Engineer: The target is a DUF6455 domain-containing protein from Rhodobacterales: MTTSLFETTIGAFEERMALRRKMLNVTGVTLPKRRIPKDVEDKIRDTIINCYECKSGETCASWLATAEDGVPPPAFCPNRDTILRLKADGYTQEPGA

The starting antibody Fv, numbered sequentially along each chain, is: VH: QVQLVQSGAEVKKPGSSVKVSCKASGGYFFASVTSWVRQAPGQGLEYLGWIFLLLRKEKYNEKFKGRVTITADKSTSTAYMELSSLRSEDTAVYYCARHDYDLTDPEDEYYWGQGTMVTVSS VL: DVVMTQSPLSLPVTLGQPASISCRSSQSLVYSDGYTRLYWFQQRPGQSPRRLIYKVSNRDSGVPDRFSGSGSGTDFTLKISRVEAEDVGVYYCMQENNGTYTFGQGTKLEIK

The predicted pose of the binder on its target:
Amino acid sequence: MTTSLFETTIGAFEERMALRRKMLNVTGVTLPKRRIPKDVEDKIRDTIINCYECKSGETCASWLATAEDGVPPPAFCPNRDTILRLKADGYTQEPGA
Amino acid sequence: QVQLVQSGAEVKKPGSSVKVSCKASGGYFFASVTSWVRQAPGQGLEYLGWIFLLLRKEKYNEKFKGRVTITADKSTSTAYMELSSLRSEDTAVYYCARHDYDLTDPEDEYYWGQGTMVTVSS
Amino acid sequence: DVVMTQSPLSLPVTLGQPASISCRSSQSLVYSDGYTRLYWFQQRPGQSPRRLIYKVSNRDSGVPDRFSGSGSGTDFTLKISRVEAEDVGVYYCMQENNGTYTFGQGTKLEIK
């Protein structure tokens, strides 16, 4: 037995946050480092929990491997609506297109 | 810059309990792990446990089973460690450490408190 | 339980010379996600510990490039290419396995 399987420990959380980070980056979400409004903080919490609980990790990793910067969030992503709302509220990277 | 500020030094009798606080200032995250580590005089570092409040998860070093309780208060950004049934061997500096997970940028931030001396003597 | 063993426990070094600290784990630290959660900490006299290296070889922000980490499996090394006076202190390796943290005994670095 080469490894104890990851369950819901720190390592599993870190893997899912890496995918979450890549998804936010590719789809163009940029968050301020300080003075985050409460409603934005709540959305961030939702994205963390959604990725931690997401069962589509392999699909997400594969999609991210070929995604180009600035693409809209994919339909399988549980954070699709939250990403779109954050962008509509102005939490975007500098214009790329 | 996050700063972790711990409560002041304590002198305790054997059999009593101590509760050390660790308040984060300058931070804004609930996606963090707060760990507790101690260092007896002239000795190395020893892990006590951690709390990850966002996920409602906590874990303790089995050496301290039943004697350590780690809690946190989101509203004050403060974590607590309580050690019960104190013995002279528990005399040490107690540190909190905090691992913050960045929300969009892949920088892991790791901060230590200044330490709290707990002296257990009869 | 994973045991971390450091050597040497005491390391007198001449200023400007290289230093090397070994850390050995009682079992492999390679997990299914491909990461090895092996860290190095520095504790200067009278100060709190400071993280130097995370995940074997990555330097924390603000850590001078004379510090480097390497290794795999059970054997890990912290190197200081040219020791400076500010490097005096105790160095600890630490591993994380499924939420449980274990430190080595520490290596005290001194200028001779």

Analyst: However plausible they seem, all structures and binding effects here are predictions, not measurements.

Engineer: With the starting design as the reference, what does VH Y101→T do?

Analyst: The mutant is predicted to bind more weakly. In CDR-H3, the tyrosine lies against target F13 and E14 and hydrogen-bonds to the glutamate. Threonine contacts target M17 instead, and VH A31 picks up target I48, but that apparently cannot replace the ring and its hydrogen bond.

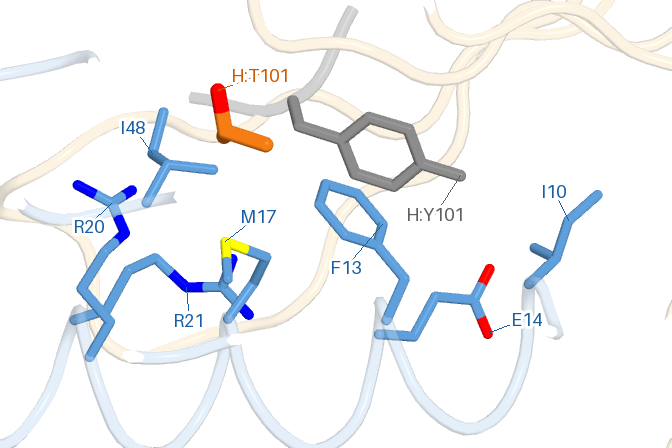
VH Y101→T near target F13, E14 and M17, with the old side chain gray, the new one orange and target residues blue. The close-ups each come from a single predicted structure, whose polar contacts are dashed; the text follows the consensus of the predictions, so the two can differ.

Engineer: What about VL V30→L?

Analyst: Predicted affinity is about the same, so the reference stays. This CDR-L1 valine only grazes target T2 and T3, and leucine makes no lasting contact, so little seems to be at stake.

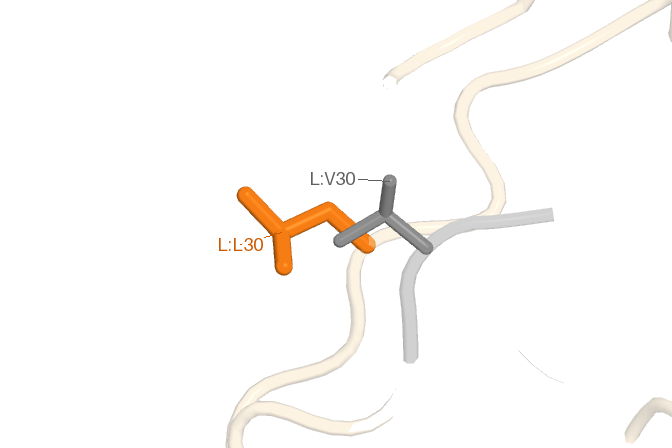
VL V30→L, with no target residue close enough to be drawn.

Engineer: And VH F30→T, VH Y101→G and VL S32→G together?

Analyst: That mutant scores below the reference. It has no reliable pose, so its contacts are unknown. The mutations remove the VH F30 ring from target E41 and R45 and the VH Y101 ring from target F13 and E14, both plausible costs. VL S32 has no stable contact to lose.

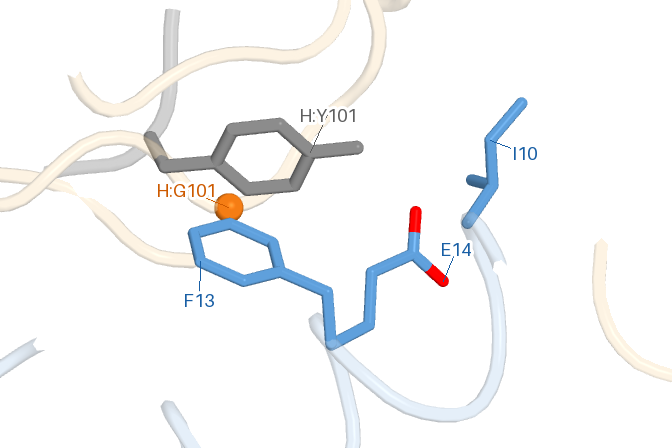
VH Y101→G with target I10, F13 and E14.

Engineer: How do VH K57→H, VH D105→I and VL D33→G fare?

Analyst: By the model, the mutant is less likely to bind. VH 57 loosens its contact with target Y52, and VH 105 trades a salt bridge to target K33 for a glancing touch on R21. Glycine at VL 33 removes a negative charge beside target E15, but also the packing there. Any relief from repulsion seems outweighed.

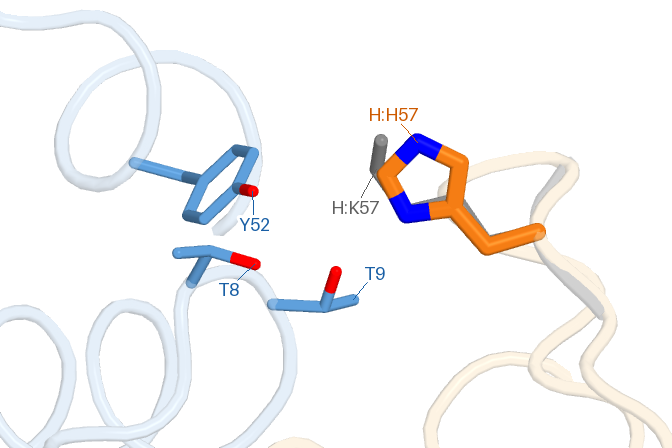
VH K57→H with target T8, T9 and Y52.

Engineer: What happens with VH Y28→D, VH L55→M and VL E96→V?

Analyst: Predicted affinity is lower. In the reference, VH Y28 hydrogen-bonds to the target K33 backbone and rests against K33 and I36, VH L55 meets target F13 and Y52, and VL E96 skims target I10. The mutant cannot be placed with confidence, so the cause stays open.

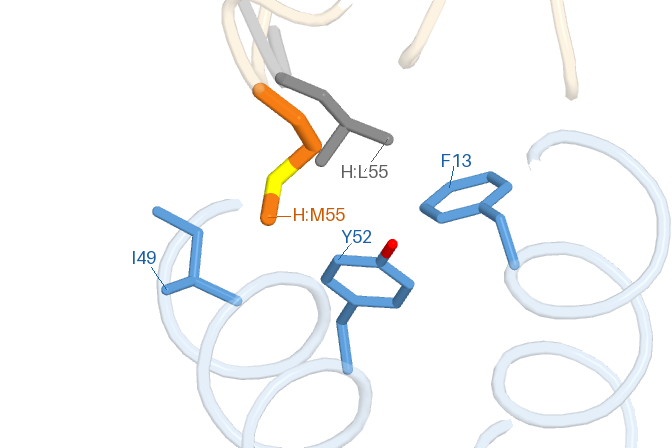
VH L55→M with target F13, I49 and Y52.

Engineer: And VH L54→V, VH T104→W and VL N98→Q?

Analyst: The combination is inferior by the score. Tryptophan widens the threonine's contact with target L31 to V29, T30 and K33, adding a backbone hydrogen bond. However, VH 54 gives up close packing with target R45, I48 and I49, VL 98 leaves target T9, and VH W50 loses target I10. The gain on that loop may not repay these losses.

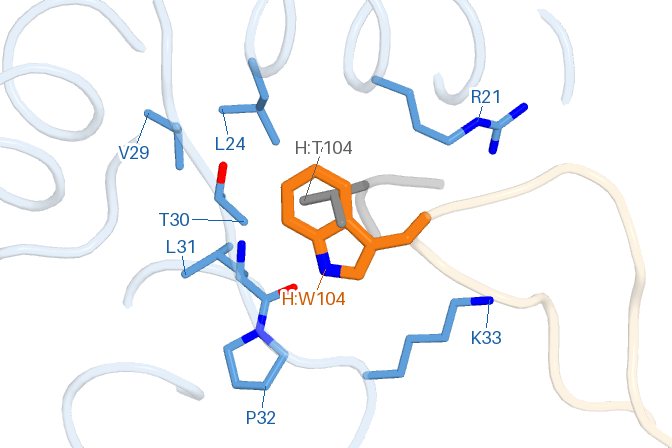
VH T104→W with target V29, T30, L31 and K33.

Engineer: What about VH F52→L, VH L54→V and VL Y101→H?

Analyst: This mutant is predicted to bind more tightly and becomes the reference. In CDR-H2, leucine keeps the phenylalanine's contact with target F13, while valine exchanges target R45 for F13 and retains I48 and I49. In CDR-L3, histidine meets target I10, where tyrosine has no stable contact. Although VH L103 loses target I44, the smaller side chains may fit this hydrophobic surface better. This comparison cannot divide the credit.

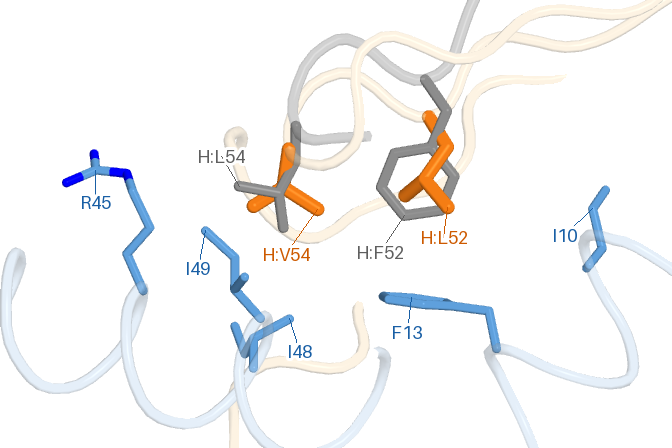
VH L54→V and VH F52→L with target I10, F13, I48 and I49.

Engineer: On that new reference, what does VL E96→R do?

Analyst: It scores below the reference. The CDR-L3 glutamate now sits against target I10 and hydrogen-bonds to the backbone of I10 and G11. Arginine instead forms a salt bridge with target E14, and the pose shifts. A carboxylate can accept hydrogen bonds from the exposed amides at the start of a helix, which arginine cannot, so an anchor is probably lost.

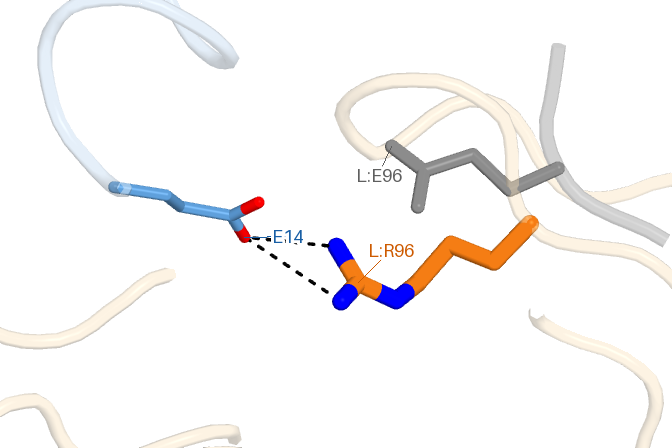
VL E96→R with target E14, the old binder laid onto the new pose.

Engineer: And VH L52→F, VH V54→L and VH D100→E?

Analyst: The mutant is less likely to bind, by the model. The restored phenylalanine still meets target F13, while the restored leucine leaves F13 for target R45. Neither acid at VH 100 holds a contact, and VL K55 gains a salt bridge to target E14. The result fits a preference for the smaller CDR-H2 pair, though VH 100 could contribute.

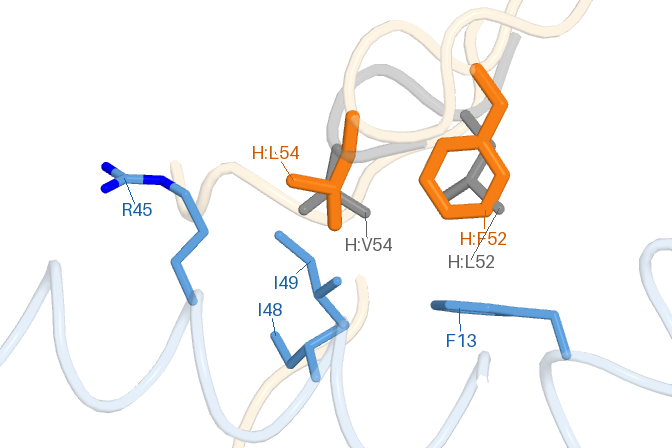
VH V54→L and VH L52→F with target F13, R45, I48 and I49.

Engineer: How about VH L52→V, VL R37→N and VL E96→I?

Analyst: Together they give lower predicted affinity. Valine keeps target F13, but the hydrogen bonds from VL R37 and VL E96 to the target backbone around I10 and G11 disappear. The pose shifts, leaving isoleucine against target E14 and asparagine just brushing it. New contacts, including a VH T104 backbone hydrogen bond to target N25, apparently do not compensate.

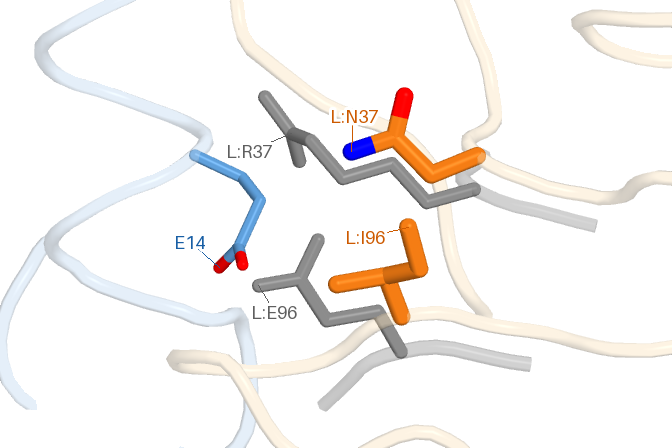
VL E96→I and VL R37→N with target E14, the old binder laid onto the new pose.

Engineer: What comes of VH L55→N, VH D102→E and VL E96→D?

Analyst: The mutant scores far below the reference. Asparagine hydrogen-bonds to target Y52 but loses the leucine's contact with F13. VH 102 loses its backbone hydrogen bond to target R20. Aspartate at VL 96 keeps the charge but not the bonds to target I10 and G11, perhaps because it is too short. Any of these could contribute.

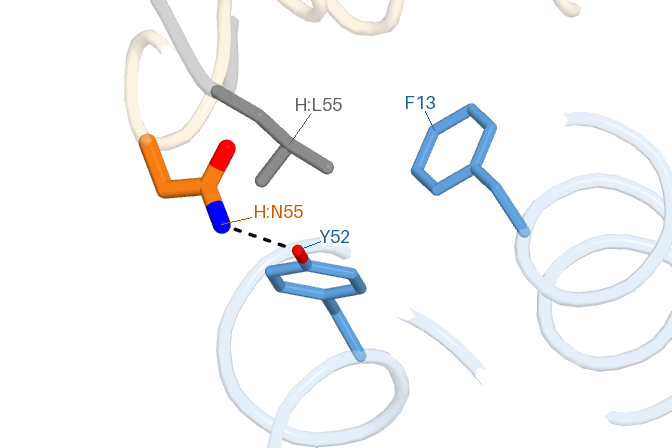
VH L55→N with target F13 and Y52.

Engineer: And VH L52→F alone?

Analyst: It is predicted to bind more weakly. Either side chain contacts target F13, but with phenylalanine, nearby VH V54 loses target F13 and I48. This isolates an advantage for leucine here, and suggests that the ring holds its neighbor away from the surface.

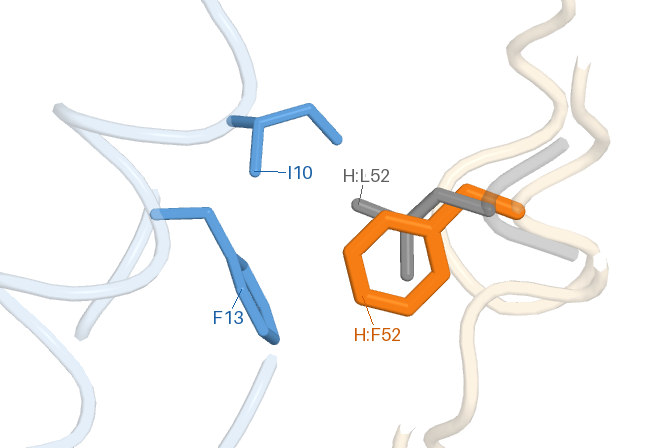
VH L52→F with target I10 and F13.

Engineer: What about VL D33→Y, VL R37→K and VL G99→A?

Analyst: By the score, that mutant is inferior. Tyrosine turns a faint contact with target E15 into packing against G11 and E15, while alanine loses the glycine's light touch on target T8 and T9. Lysine forms a salt bridge with target E14 but lacks the arginine's hydrogen bond to the G11 backbone. Again, a backbone bond may be worth more than a new charge pair.

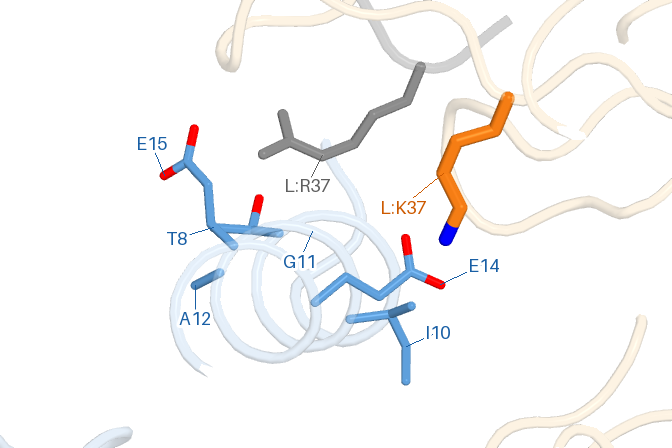
VL R37→K with target G11, E14 and E15.

Engineer: How does VH L52→Y fare?

Analyst: Predicted affinity is far lower. Leucine rests against target F13, whereas the tyrosine mutant has no dependable pose to inspect. Given the phenylalanine result, I infer that a ring crowds this spot, and a hydroxyl may be harder still to accommodate.

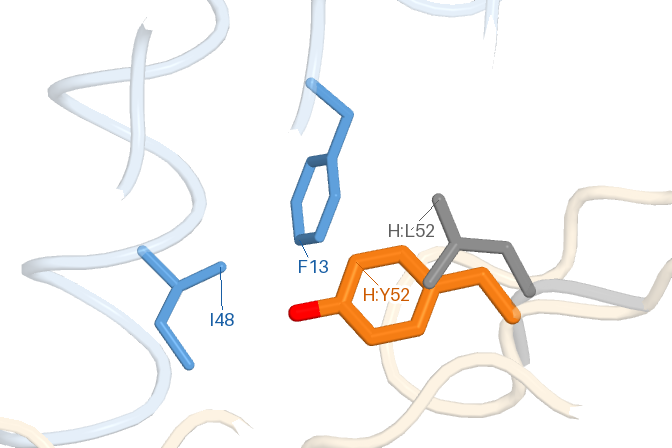
VH L52→Y with target F13 and I48.

Engineer: And VH Y101→H?

Analyst: It scores about level with the reference, so tyrosine stays. Histidine keeps packing against target E14, but loses the hydrogen bond to it and the contacts with F13 and M17. In exchange it hydrogen-bonds to target R21, while VH H99 bonds to target E14. That compensation may explain why histidine is tolerated, unlike threonine earlier.

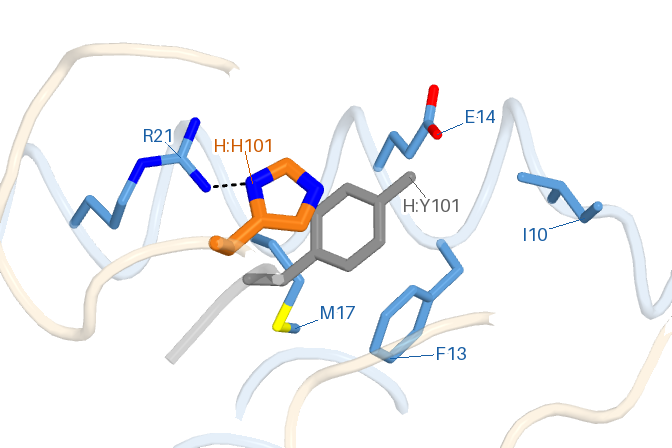
VH Y101→H with target F13, E14, M17 and R21.

Engineer: What does VH A31→P do?

Analyst: The mutant is about as likely to bind, by the model, and is not carried forward. Proline in CDR-H1 settles against target I48, which alanine only grazes. Other contacts appear, including a salt bridge from VH K74 to target E41, yet they bring no clear predicted benefit.

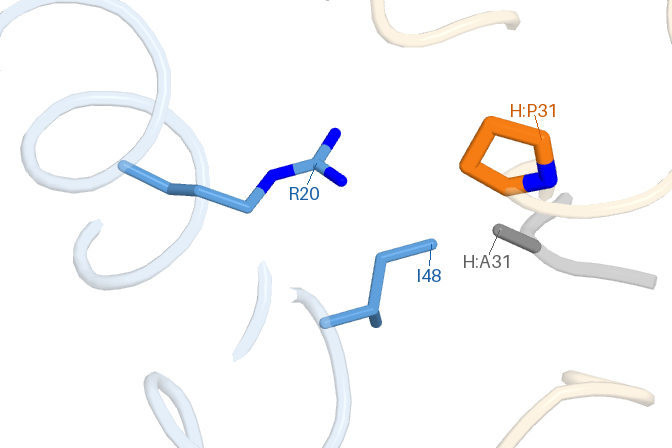
VH A31→P with target R20 and I48.

Engineer: And VL N97→L?

Analyst: This mutant scores above the reference and replaces it. Neither side chain at this CDR-L3 position holds a target contact. Elsewhere, VH F30 gains target I48, framework VH K74 forms a salt bridge with target E41, and VH H99 hydrogen-bonds to target E14. The effect may be indirect, through loop shape, but local contacts do not explain it.

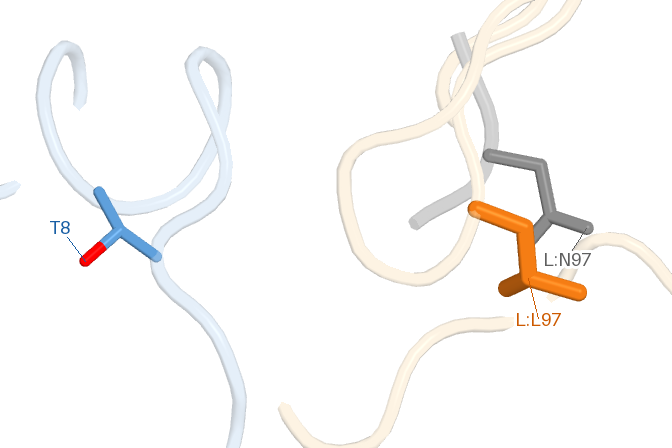
VL N97→L with target T8.

Engineer: Which design is best overall?

Analyst: The one carrying VH F52→L, VH L54→V, VL Y101→H and VL N97→L. It scores far above the start, with moderate confidence in its predicted interface: VH: QVQLVQSGAEVKKPGSSVKVSCKASGGYFFASVTSWVRQAPGQGLEYLGWILLVLRKEKYNEKFKGRVTITADKSTSTAYMELSSLRSEDTAVYYCARHDYDLTDPEDEYYWGQGTMVTVSS VL: DVVMTQSPLSLPVTLGQPASISCRSSQSLVYSDGYTRLYWFQQRPGQSPRRLIYKVSNRDSGVPDRFSGSGSGTDFTLKISRVEAEDVGVYYCMQELNGTHTFGQGTKLEIK

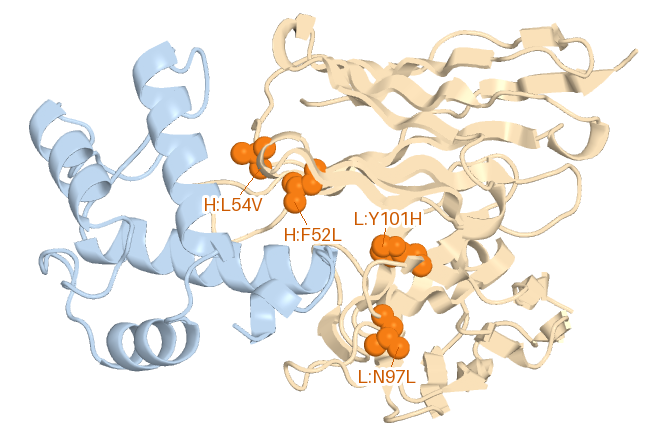
The whole final complex, target pale blue and binder pale orange, with side chains that differ from the start as orange spheres.

Engineer: So what does this target want from a binder?

Analyst: The predictions favor compact aliphatic side chains around target F13, I48 and Y52: leucine at VH 52, valine at VH 54 and leucine at VH 55, with VH F30 covering target I44, R45 and I48. Of these, only VH 52 is tested alone. Target I10 is surrounded by VH V33, VH W50 and VL H101.

They also favor glutamate at VL 96 and arginine at VL 37, bonding to the target backbone around I10 and G11, and a polar ring, tyrosine or histidine, at VH 101 beside target E14. Basic residues pair with target E7, E15 and E41, and leucine is preferred to asparagine at VL 97 without lasting contact.

The predictions argue against phenylalanine or tyrosine at VH 52, small side chains at VH 101, and trading those backbone hydrogen bonds for a salt bridge to target E14.